Editing a minibinder against 3-hydroxyacyl-ACP dehydratase

The target was 3-hydroxyacyl-ACP dehydratase from Campylobacterota.

Target sequence: MIDFPIPHIPPIKFVDSLISSDEKNASVKIKFDQIPTIGMLVEAAAQSSSGIDDGNKEKIQMGFLIALKNIKLLEEPLSKEYILNIHLDHKIENFKSFSFIVLDNDKKVASGSISISLEEV

Starting binder sequence: GISVEIEDDPLMVIQFSAKAEIPAEVLKLVKNKKAKKIVKKAKKEAKKLNAFARIYIDYKTQKVELVVIYLPDGRSYSLEIEN

The predicted pose of the binder on its target:
């Protein structure tokens, strides 16, 4: 580790704050240090899925993205801040499927569906 | 474990735990030489840190958009990307 002992160590956290949530939905303010790519928006959706309270909360446990569907960039991202709305579509054991929409004010910027497993594969 | 997800329009996602090996067929899906090098670097880093890695690649351009390393204690960071 002498030549490369410490990579960049800020937490990558695109989730800025939780606006609202219930057992099926979360609305999350997300922020980036740059204009985000679609990959960054999808990662923000994955992080935002933790905002939905399903009764089994380990805040440090990160899920595995096991499926992506219909990931679309609907408008050019022009901001570093967005609202991400995410909905829990299905939950079976440790698998959860979500749909999300990223908004710049009232403009839809991105949308898609993701599935997450809480167990390591 | 390792998983690869490909969506028609924008993204290929490659993920692996610290103990996973990357199958040759997964590496073949990464057609860009620089992107393939980044995937291998992320695997080496994940193994060293006993970490989970997630890599987002733009499917059409084959450029890496984001590498996230998730440490066992819950912290995460990105690797510097030279595309």
């Amino acid at each position: 580790m002498i030549d490369f002992p410490i990579p960049h160590i800020p937490p990558i956290k695109f989730v800025d704050s939780l606006i609202s949530s219930d057992e099926k939905n979360a609305s999350v303010k997300i922020k980036f240090d740059q204009i985000p790519t679609i990959g960054m928006l999808v990662e923000a959706a994955a992080q935002s899925s933790s905002g939905i309270d399903d009764g089994n909360k380990e805040k440090i446990q990160m899920g595995f993205l096991i499926a992506l569907k219909n990931i679309k960039l609907l408008e050019e991202p022009l901001s570093k801040e967005y609202i991400l709305n995410i909905h829990l579509d299905h939950k079976i054991e440790n698998f959860k499927s979500f749909s999300f929409i990223v908004l710049d004010n009232d403009k839809k910027v991105a949308s898609g569906s993701i599935s997450i497993s809480l167990e390591e594969v | 474990g390792i998983s690869v997800e490909i969506e028609d329009d924008p993204l290929m996602v490659i993920q692996f735990s610290a103990k996973a090996e990357i199958p040759a067929e997964v590496l073949k899906l990464v057609k860009n030489k620089k992107a393939k090098k980044i995937v291998k670097k992320a695997k080496k880093e994940a193994k060293k840190l006993n970490a989970f890695a997630r890599i987002y690649i733009d499917y059409k351009t084959q450029k890496v958009e984001l590498v996230v390393i998730y440490l066992p204690d819950g912290r995460s960071y990105s690797l510097e990307i030279e595309n």

All structures and effects described here were computed, and none was confirmed by experiment.

The first mutant took the starting design as its parent and changed phenylalanine 52 to leucine. The phenylalanine, on the binder's third strand, lay against target Phe64. The edit was predicted to be tolerated, with no real gain, and was not kept. Leucine still reached Phe64, suggesting that a smaller hydrophobic side chain could stand in for the ring.

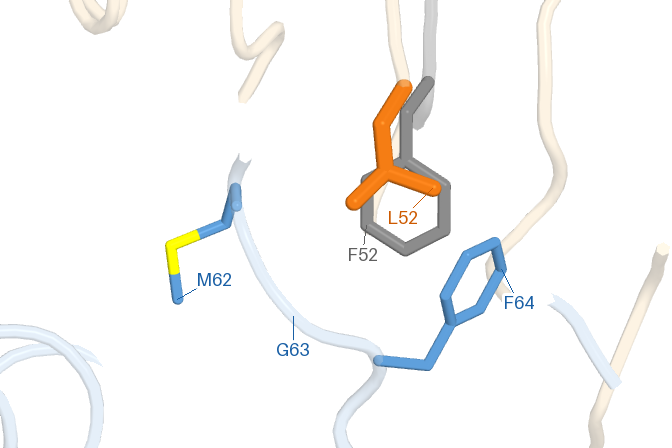
Phenylalanine 52 to leucine, with the old side chain in gray, the new one in orange, and target Met62, Gly63 and Phe64 in blue. These views use one predicted model apiece and draw its polar contacts as dashes; the discussion ignores those that don't recur across predictions.

On the second strand, glutamine 15 was changed to tryptophan. The glutamine touched target Leu65 and hydrogen-bonded to its backbone. Predicted affinity decreased. The mutant could not be placed reliably on the target, so its contacts were unknown, but a bulky ring probably could not reproduce the slender amide's bond.

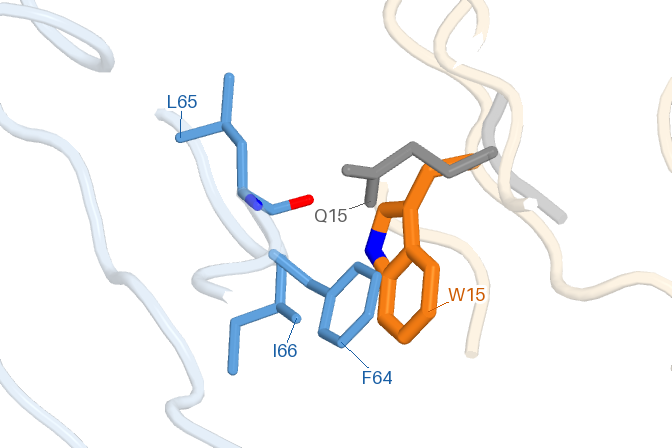
Glutamine 15 to tryptophan, with target Phe64, Leu65 and Ile66.

The next mutant combined glutamine 15 to lysine, tyrosine 56 to lysine and serine 76 to methionine. Gln15 bonded to the target backbone, while Ser76, on the fifth strand, grazed target Ile12. Tyr56, on the third, rested against target Gly39, Val42, Glu43 and Leu65 and hydrogen-bonded to Glu43. The predicted effect was strongly negative, and no dependable binding arrangement emerged. Replacing two well-fitted neutral residues with flexible, charged ones was a plausible cause, though no single edit could be blamed.

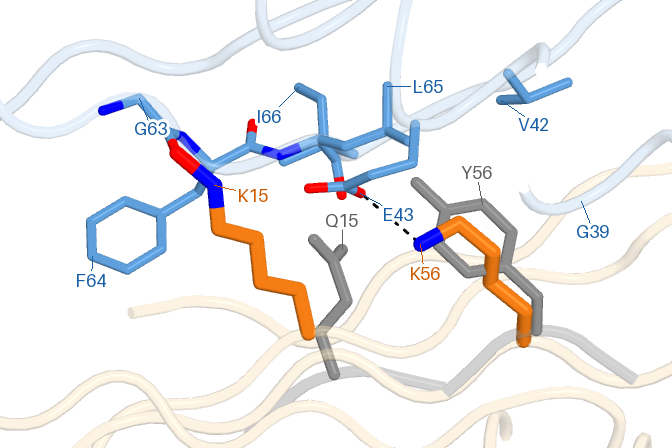
Tyrosine 56 to lysine and glutamine 15 to lysine, with target residues including Gly39, Val42, Glu43 and Leu65.

Arginine 54 to tyrosine came together with leucine 79 to phenylalanine and glutamate 80 to threonine. From the third strand, Arg54 formed a salt bridge with target Glu43, hydrogen-bonded to the backbone of Gly63 and leaned on Leu65. The other two sat in a loop without lasting target contacts. The set was predicted to impair binding severely. The binder's position became uncertain, perhaps through loss of the arginine's interactions, although the loop edits may have contributed.

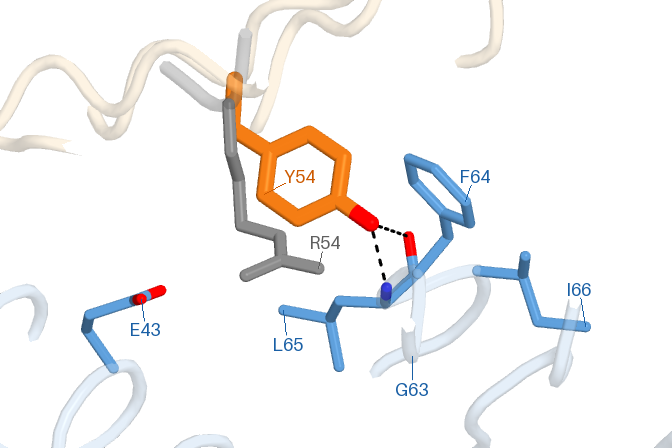
Arginine 54 to tyrosine, with target Glu43 and Gly63 through Ile66.

Proline 10 to glutamate altered the loop between the first two strands, where the proline touched target Ile38 and Ile71. Predicted affinity increased greatly, and this mutant became the parent. Glu10 itself only brushed Ile71, but binder Glu7 gained a hydrogen bond to that residue's backbone. Binder Glu5 and Leu11 lost contact with target Ala67 and Ile38, respectively. Since proline restricts the backbone, its removal may have let the loop settle more comfortably against the target.

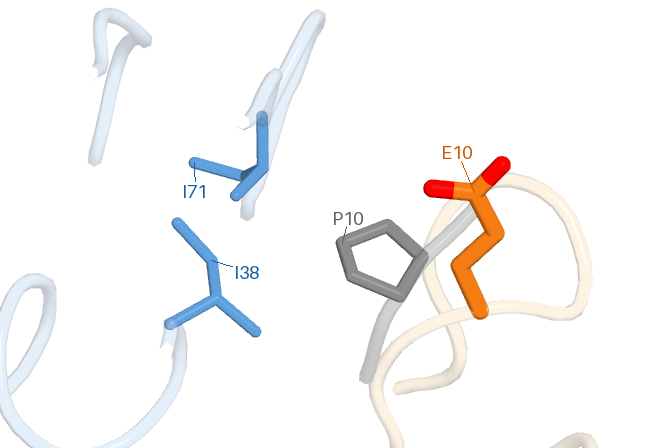
Proline 10 to glutamate, with target Ile38 and Ile71.

In the new parent, arginine 54 was changed to lysine, replacing the side chain that linked target Glu43, Gly63 and Leu65. This was predicted to diminish binding. Lysine preserved the salt bridge with Glu43 but made neither of the other contacts. Positive charge thus seemed to be only part of the job: arginine's broad guanidinium group can donate hydrogen bonds to more widely spaced partners.

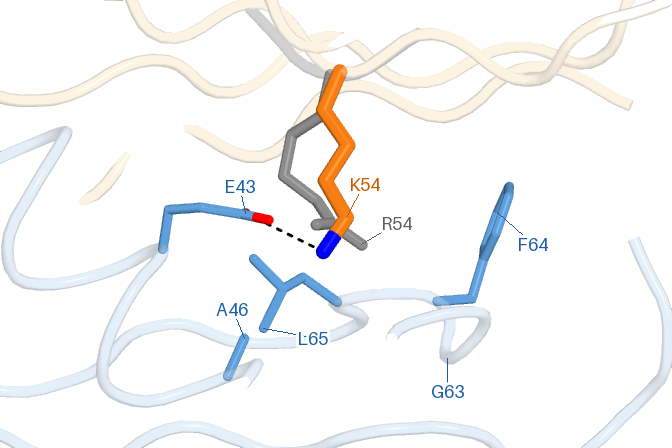
Arginine 54 to lysine, with target Glu43, Ala46 and Gly63 through Leu65.

Another mutant joined glycine 1 to glutamine, glutamate 7 to isoleucine and tyrosine 70 to lysine. Gly1 had no regular partner. Glu7, on the first strand, ran along target Leu68 through Ile71 and bonded to the backbones of Asn70 and Ile71. Tyr70, on the fourth, hydrogen-bonded to target Glu43 and touched Met62. The combination was predicted to be damaging.

The binder shifted on the target. Gln1 met target Phe64, Ile7 touched Leu68 and Ile71 without hydrogen bonds, and Lys70 only skimmed Met62 and Gly63. The lost hydrogen bonds may have outweighed the new contacts, but the edits' effects could not be separated.

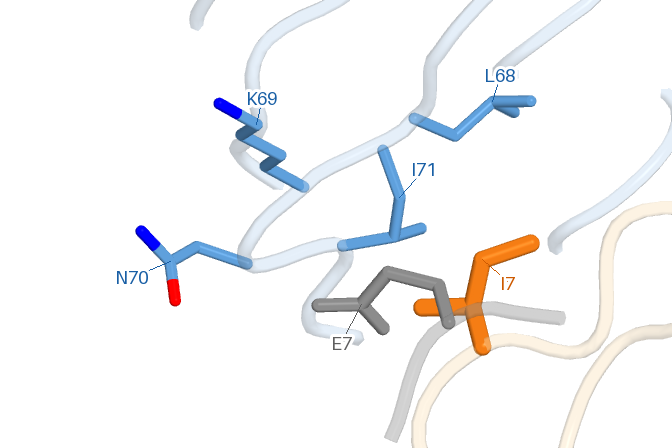
Glutamate 7 to isoleucine, with target Leu68, Lys69, Asn70 and Ile71.

Arginine 54 to glutamate reversed the charge of the residue that paired with target Glu43 and reached Gly63 and Leu65. Predicted affinity decreased sharply. The new carboxylate sat close to that of Glu43, so an attraction had probably turned into a repulsion.

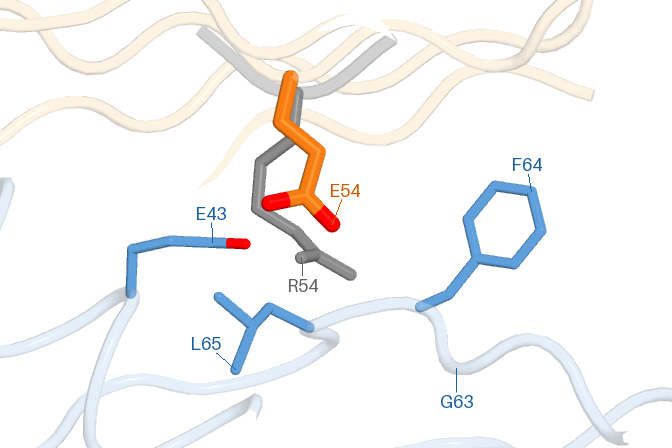
Arginine 54 to glutamate, with target Glu43, Gly63, Phe64 and Leu65.

On the fifth strand, arginine 75 was changed to tyrosine. The arginine made only glancing contact with target Pro7 and Pro11. The predicted effect was negative. Tyrosine settled against Pro11, normally a comfortable pairing for an aromatic ring, so the contacts did not explain the result.

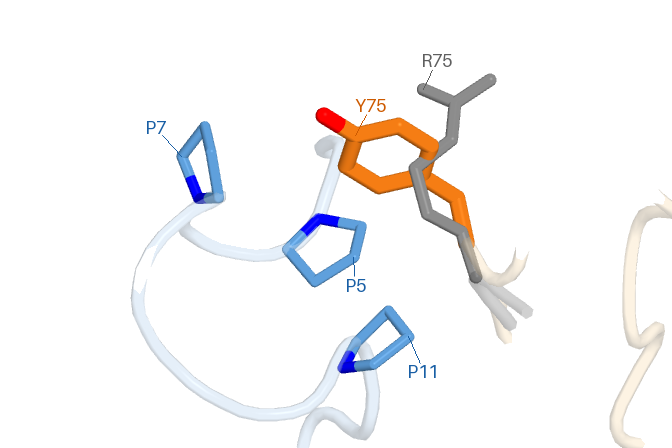
Arginine 75 to tyrosine, with target Pro5, Pro7 and Pro11.

Arginine 54 to alanine put a methyl group in place of the side chain spanning target Glu43, Gly63 and Leu65. The edit was predicted to be highly damaging. Ala54 had no persistent target contact, and new hydrogen bonds from binder Ser3 to the target's Leu65 backbone and from binder Tyr70 to target Gln47 evidently did not compensate. Because alanine brings neither bulk nor charge, the arginine's absence was the likely cause.

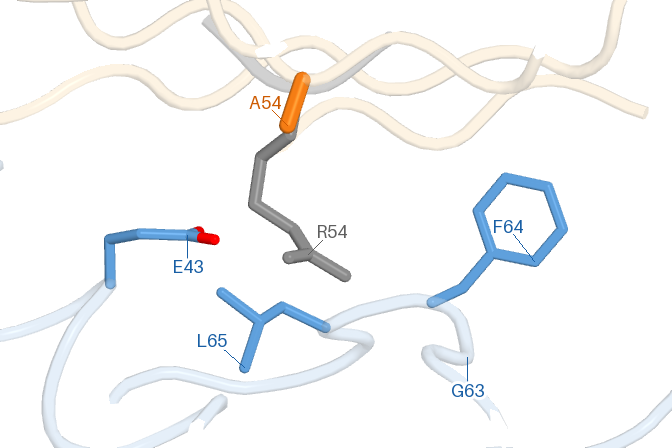
Arginine 54 to alanine, with target Glu43, Gly63, Phe64 and Leu65.

Leucine 11 to arginine changed a second-strand residue that nestled against Gly39 and Val42 of a target helix. It was predicted to diminish binding greatly. The arginine lay against target Ile38 and Ile71 instead, while binder Glu7 lost contacts with target Lys69 and Asn70, and binder Glu65 lost its hydrogen bond to Thr37. A long, charged side chain probably fitted poorly in the leucine's nonpolar site.

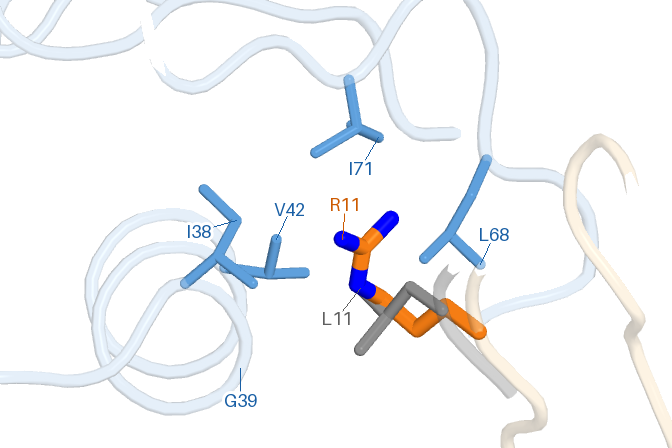
Leucine 11 to arginine, with target Ile38, Gly39, Val42, Leu68 and Ile71.

Leucine 29 to lysine fell in the binder's first helix, where the leucine did not engage the target. The edit was predicted to improve binding, and the mutant became the parent. Lys29 also stayed clear of the target, but contacts changed around the first strand. Binder Ile2 gained target Phe64 and binder Ile6 gained Leu65 and Ile66, while binder Glu5 left Ile66 and Leu68, and Glu7 left Leu68. Isoleucines may have suited this hydrophobic stretch better than glutamates, though how the distant edit produced the change was unclear.

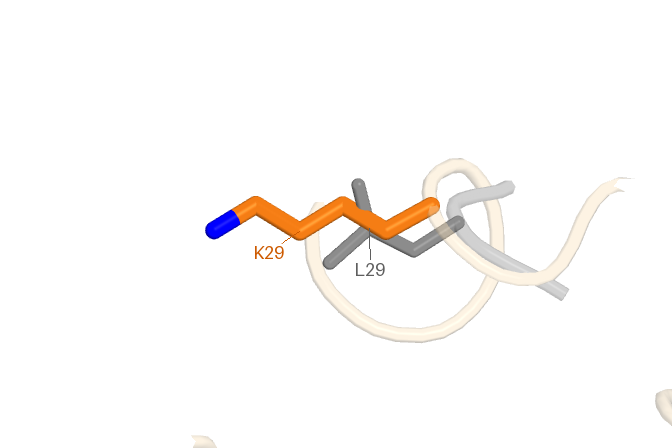
Leucine 29 to lysine, with no target residue near enough to draw.

Isoleucine 6 to aspartate, aspartate 8 to glutamate and glutamate 65 to proline were then made together. Ile6 lay along target Leu65 through Leu68. Asp8, in the following loop, touched target Leu68 and Ile71 and bonded to the backbones of Asn70 and Ile71. Glu65, on the fourth strand, hydrogen-bonded to target Thr37 and the Gly39 backbone. A large decrease in predicted affinity followed.

Asp6 now touched target Leu68 and Lys69 and bonded to the Lys69 and Asn70 backbones, while Glu8 scarcely reached Asn70. Pro65 sat against Thr37 and Gly39, with a backbone hydrogen bond to Thr37. Lost hydrophobic contact, a loosened loop and a proline within a strand could each have played a part.

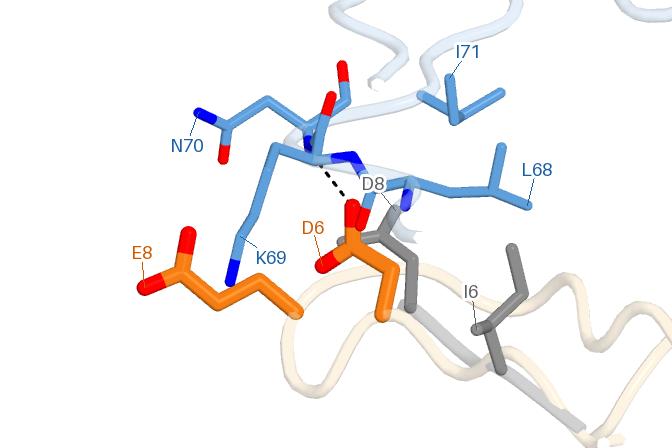
Isoleucine 6 to aspartate and aspartate 8 to glutamate, with the old binder overlaid on the new pose beside target Leu68 through Ile71.

In the binder's second helix, lysine 43 was changed to glutamate. The lysine had no stable partner on the target. The predicted effect was essentially neutral, and the parent was retained. The glutamate found no partner either, which probably explained why reversing the charge mattered so little.

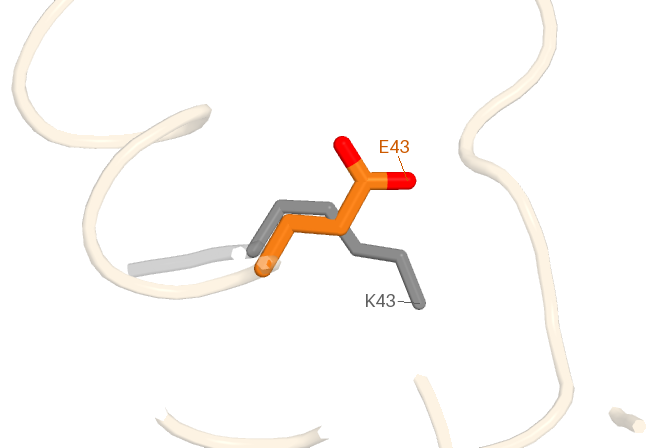
Lysine 43 to glutamate, with no target residue within drawing range.

Arginine 54 to tyrosine was next made alone, in a parent whose arginine still contacted target Glu43, Gly63 and Leu65. It was predicted to impair binding markedly. Tyrosine touched Gly63 and kept the hydrogen bond to its backbone, but lost the salt bridge and the Leu65 contact. Lysine had kept only the salt bridge at a smaller cost, suggesting that charge mattered most and that arginine's other contacts added to it.

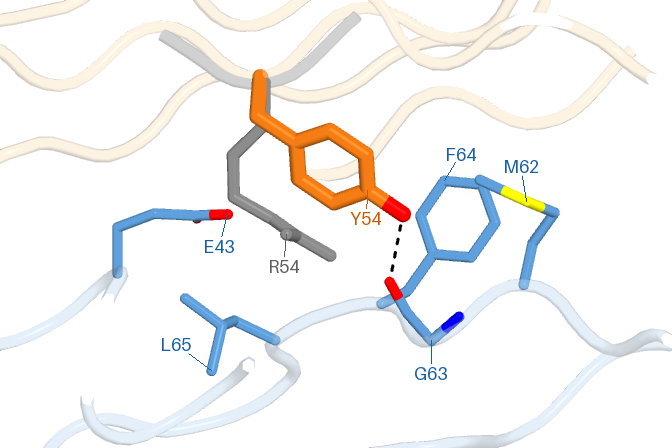
Arginine 54 to tyrosine, with target Glu43 and Met62 through Leu65.

Serine 17 to aspartate and tyrosine 59 to histidine accompanied glutamate 65 to leucine. Ser17 and Tyr59 lay in loops with no consistent target contact, whereas Glu65 hydrogen-bonded to target Thr37 and the Gly39 backbone. The set was predicted to be advantageous and was carried forward. The loop residues remained unengaged, and binder Leu65 rested on Thr37 and Gly39 without hydrogen bonds. Binder Val4 gained target Phe64, while binder Tyr77 lost Ile9. Leucine may have been cheaper to bury than a carboxylate, but no mutant isolated its contribution.

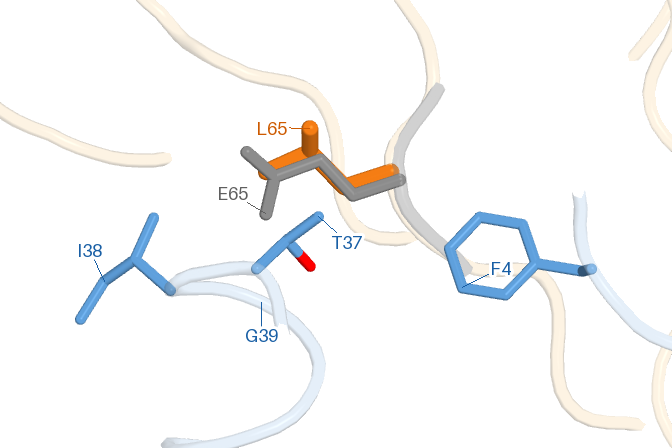
Glutamate 65 to leucine, with target Phe4, Thr37, Ile38 and Gly39.

That mutant was the best design overall, with a confidently modelled interface and predicted binding far better than at the start. It carried proline 10 to glutamate, serine 17 to aspartate, leucine 29 to lysine, tyrosine 59 to histidine and glutamate 65 to leucine.

Final binder sequence: GISVEIEDDELMVIQFDAKAEIPAEVLKKVKNKKAKKIVKKAKKEAKKLNAFARIYIDHKTQKVLLVVIYLPDGRSYSLEIEN

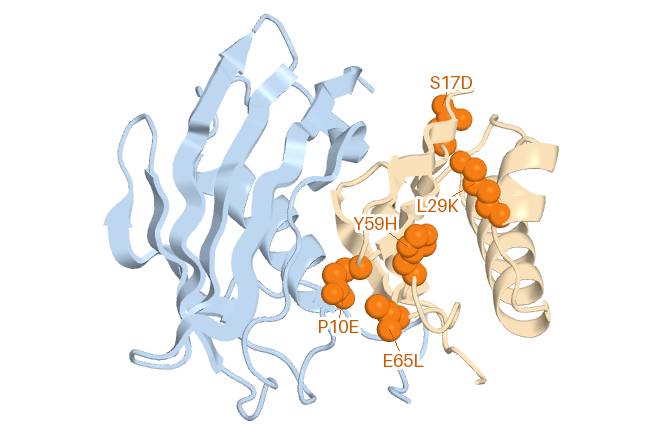
The final complex, with the target in pale blue, the binder in pale orange and side chains that differ from the start as orange spheres.

The predictions favored a binder that met target Glu43 with a positive charge and hydrogen-bond donors. Arg54 was the clearest requirement, since it outperformed every replacement tried. Binder Tyr56 and Tyr70 bonded to the same glutamate, although they were edited only in combinations. Binder Gln15 and Asp8 supplied hydrogen bonds to the target backbone.

Around these polar contacts, the favored side chains were hydrophobic. Binder Ile2, Val4, Ile6 and Phe52 covered the target strand from Met62 to Leu68, with leucine tolerated at position 52, and binder Leu11, Leu65 and Leu66 lay against the target helix around Gly39. The models also preferred glutamate to proline at binder position 10 and, for less evident reasons, lysine to leucine at 29. They argued against replacing Arg54, above all with a side chain lacking positive charge, and against arginine at 11, tryptophan at 15 and tyrosine at 75.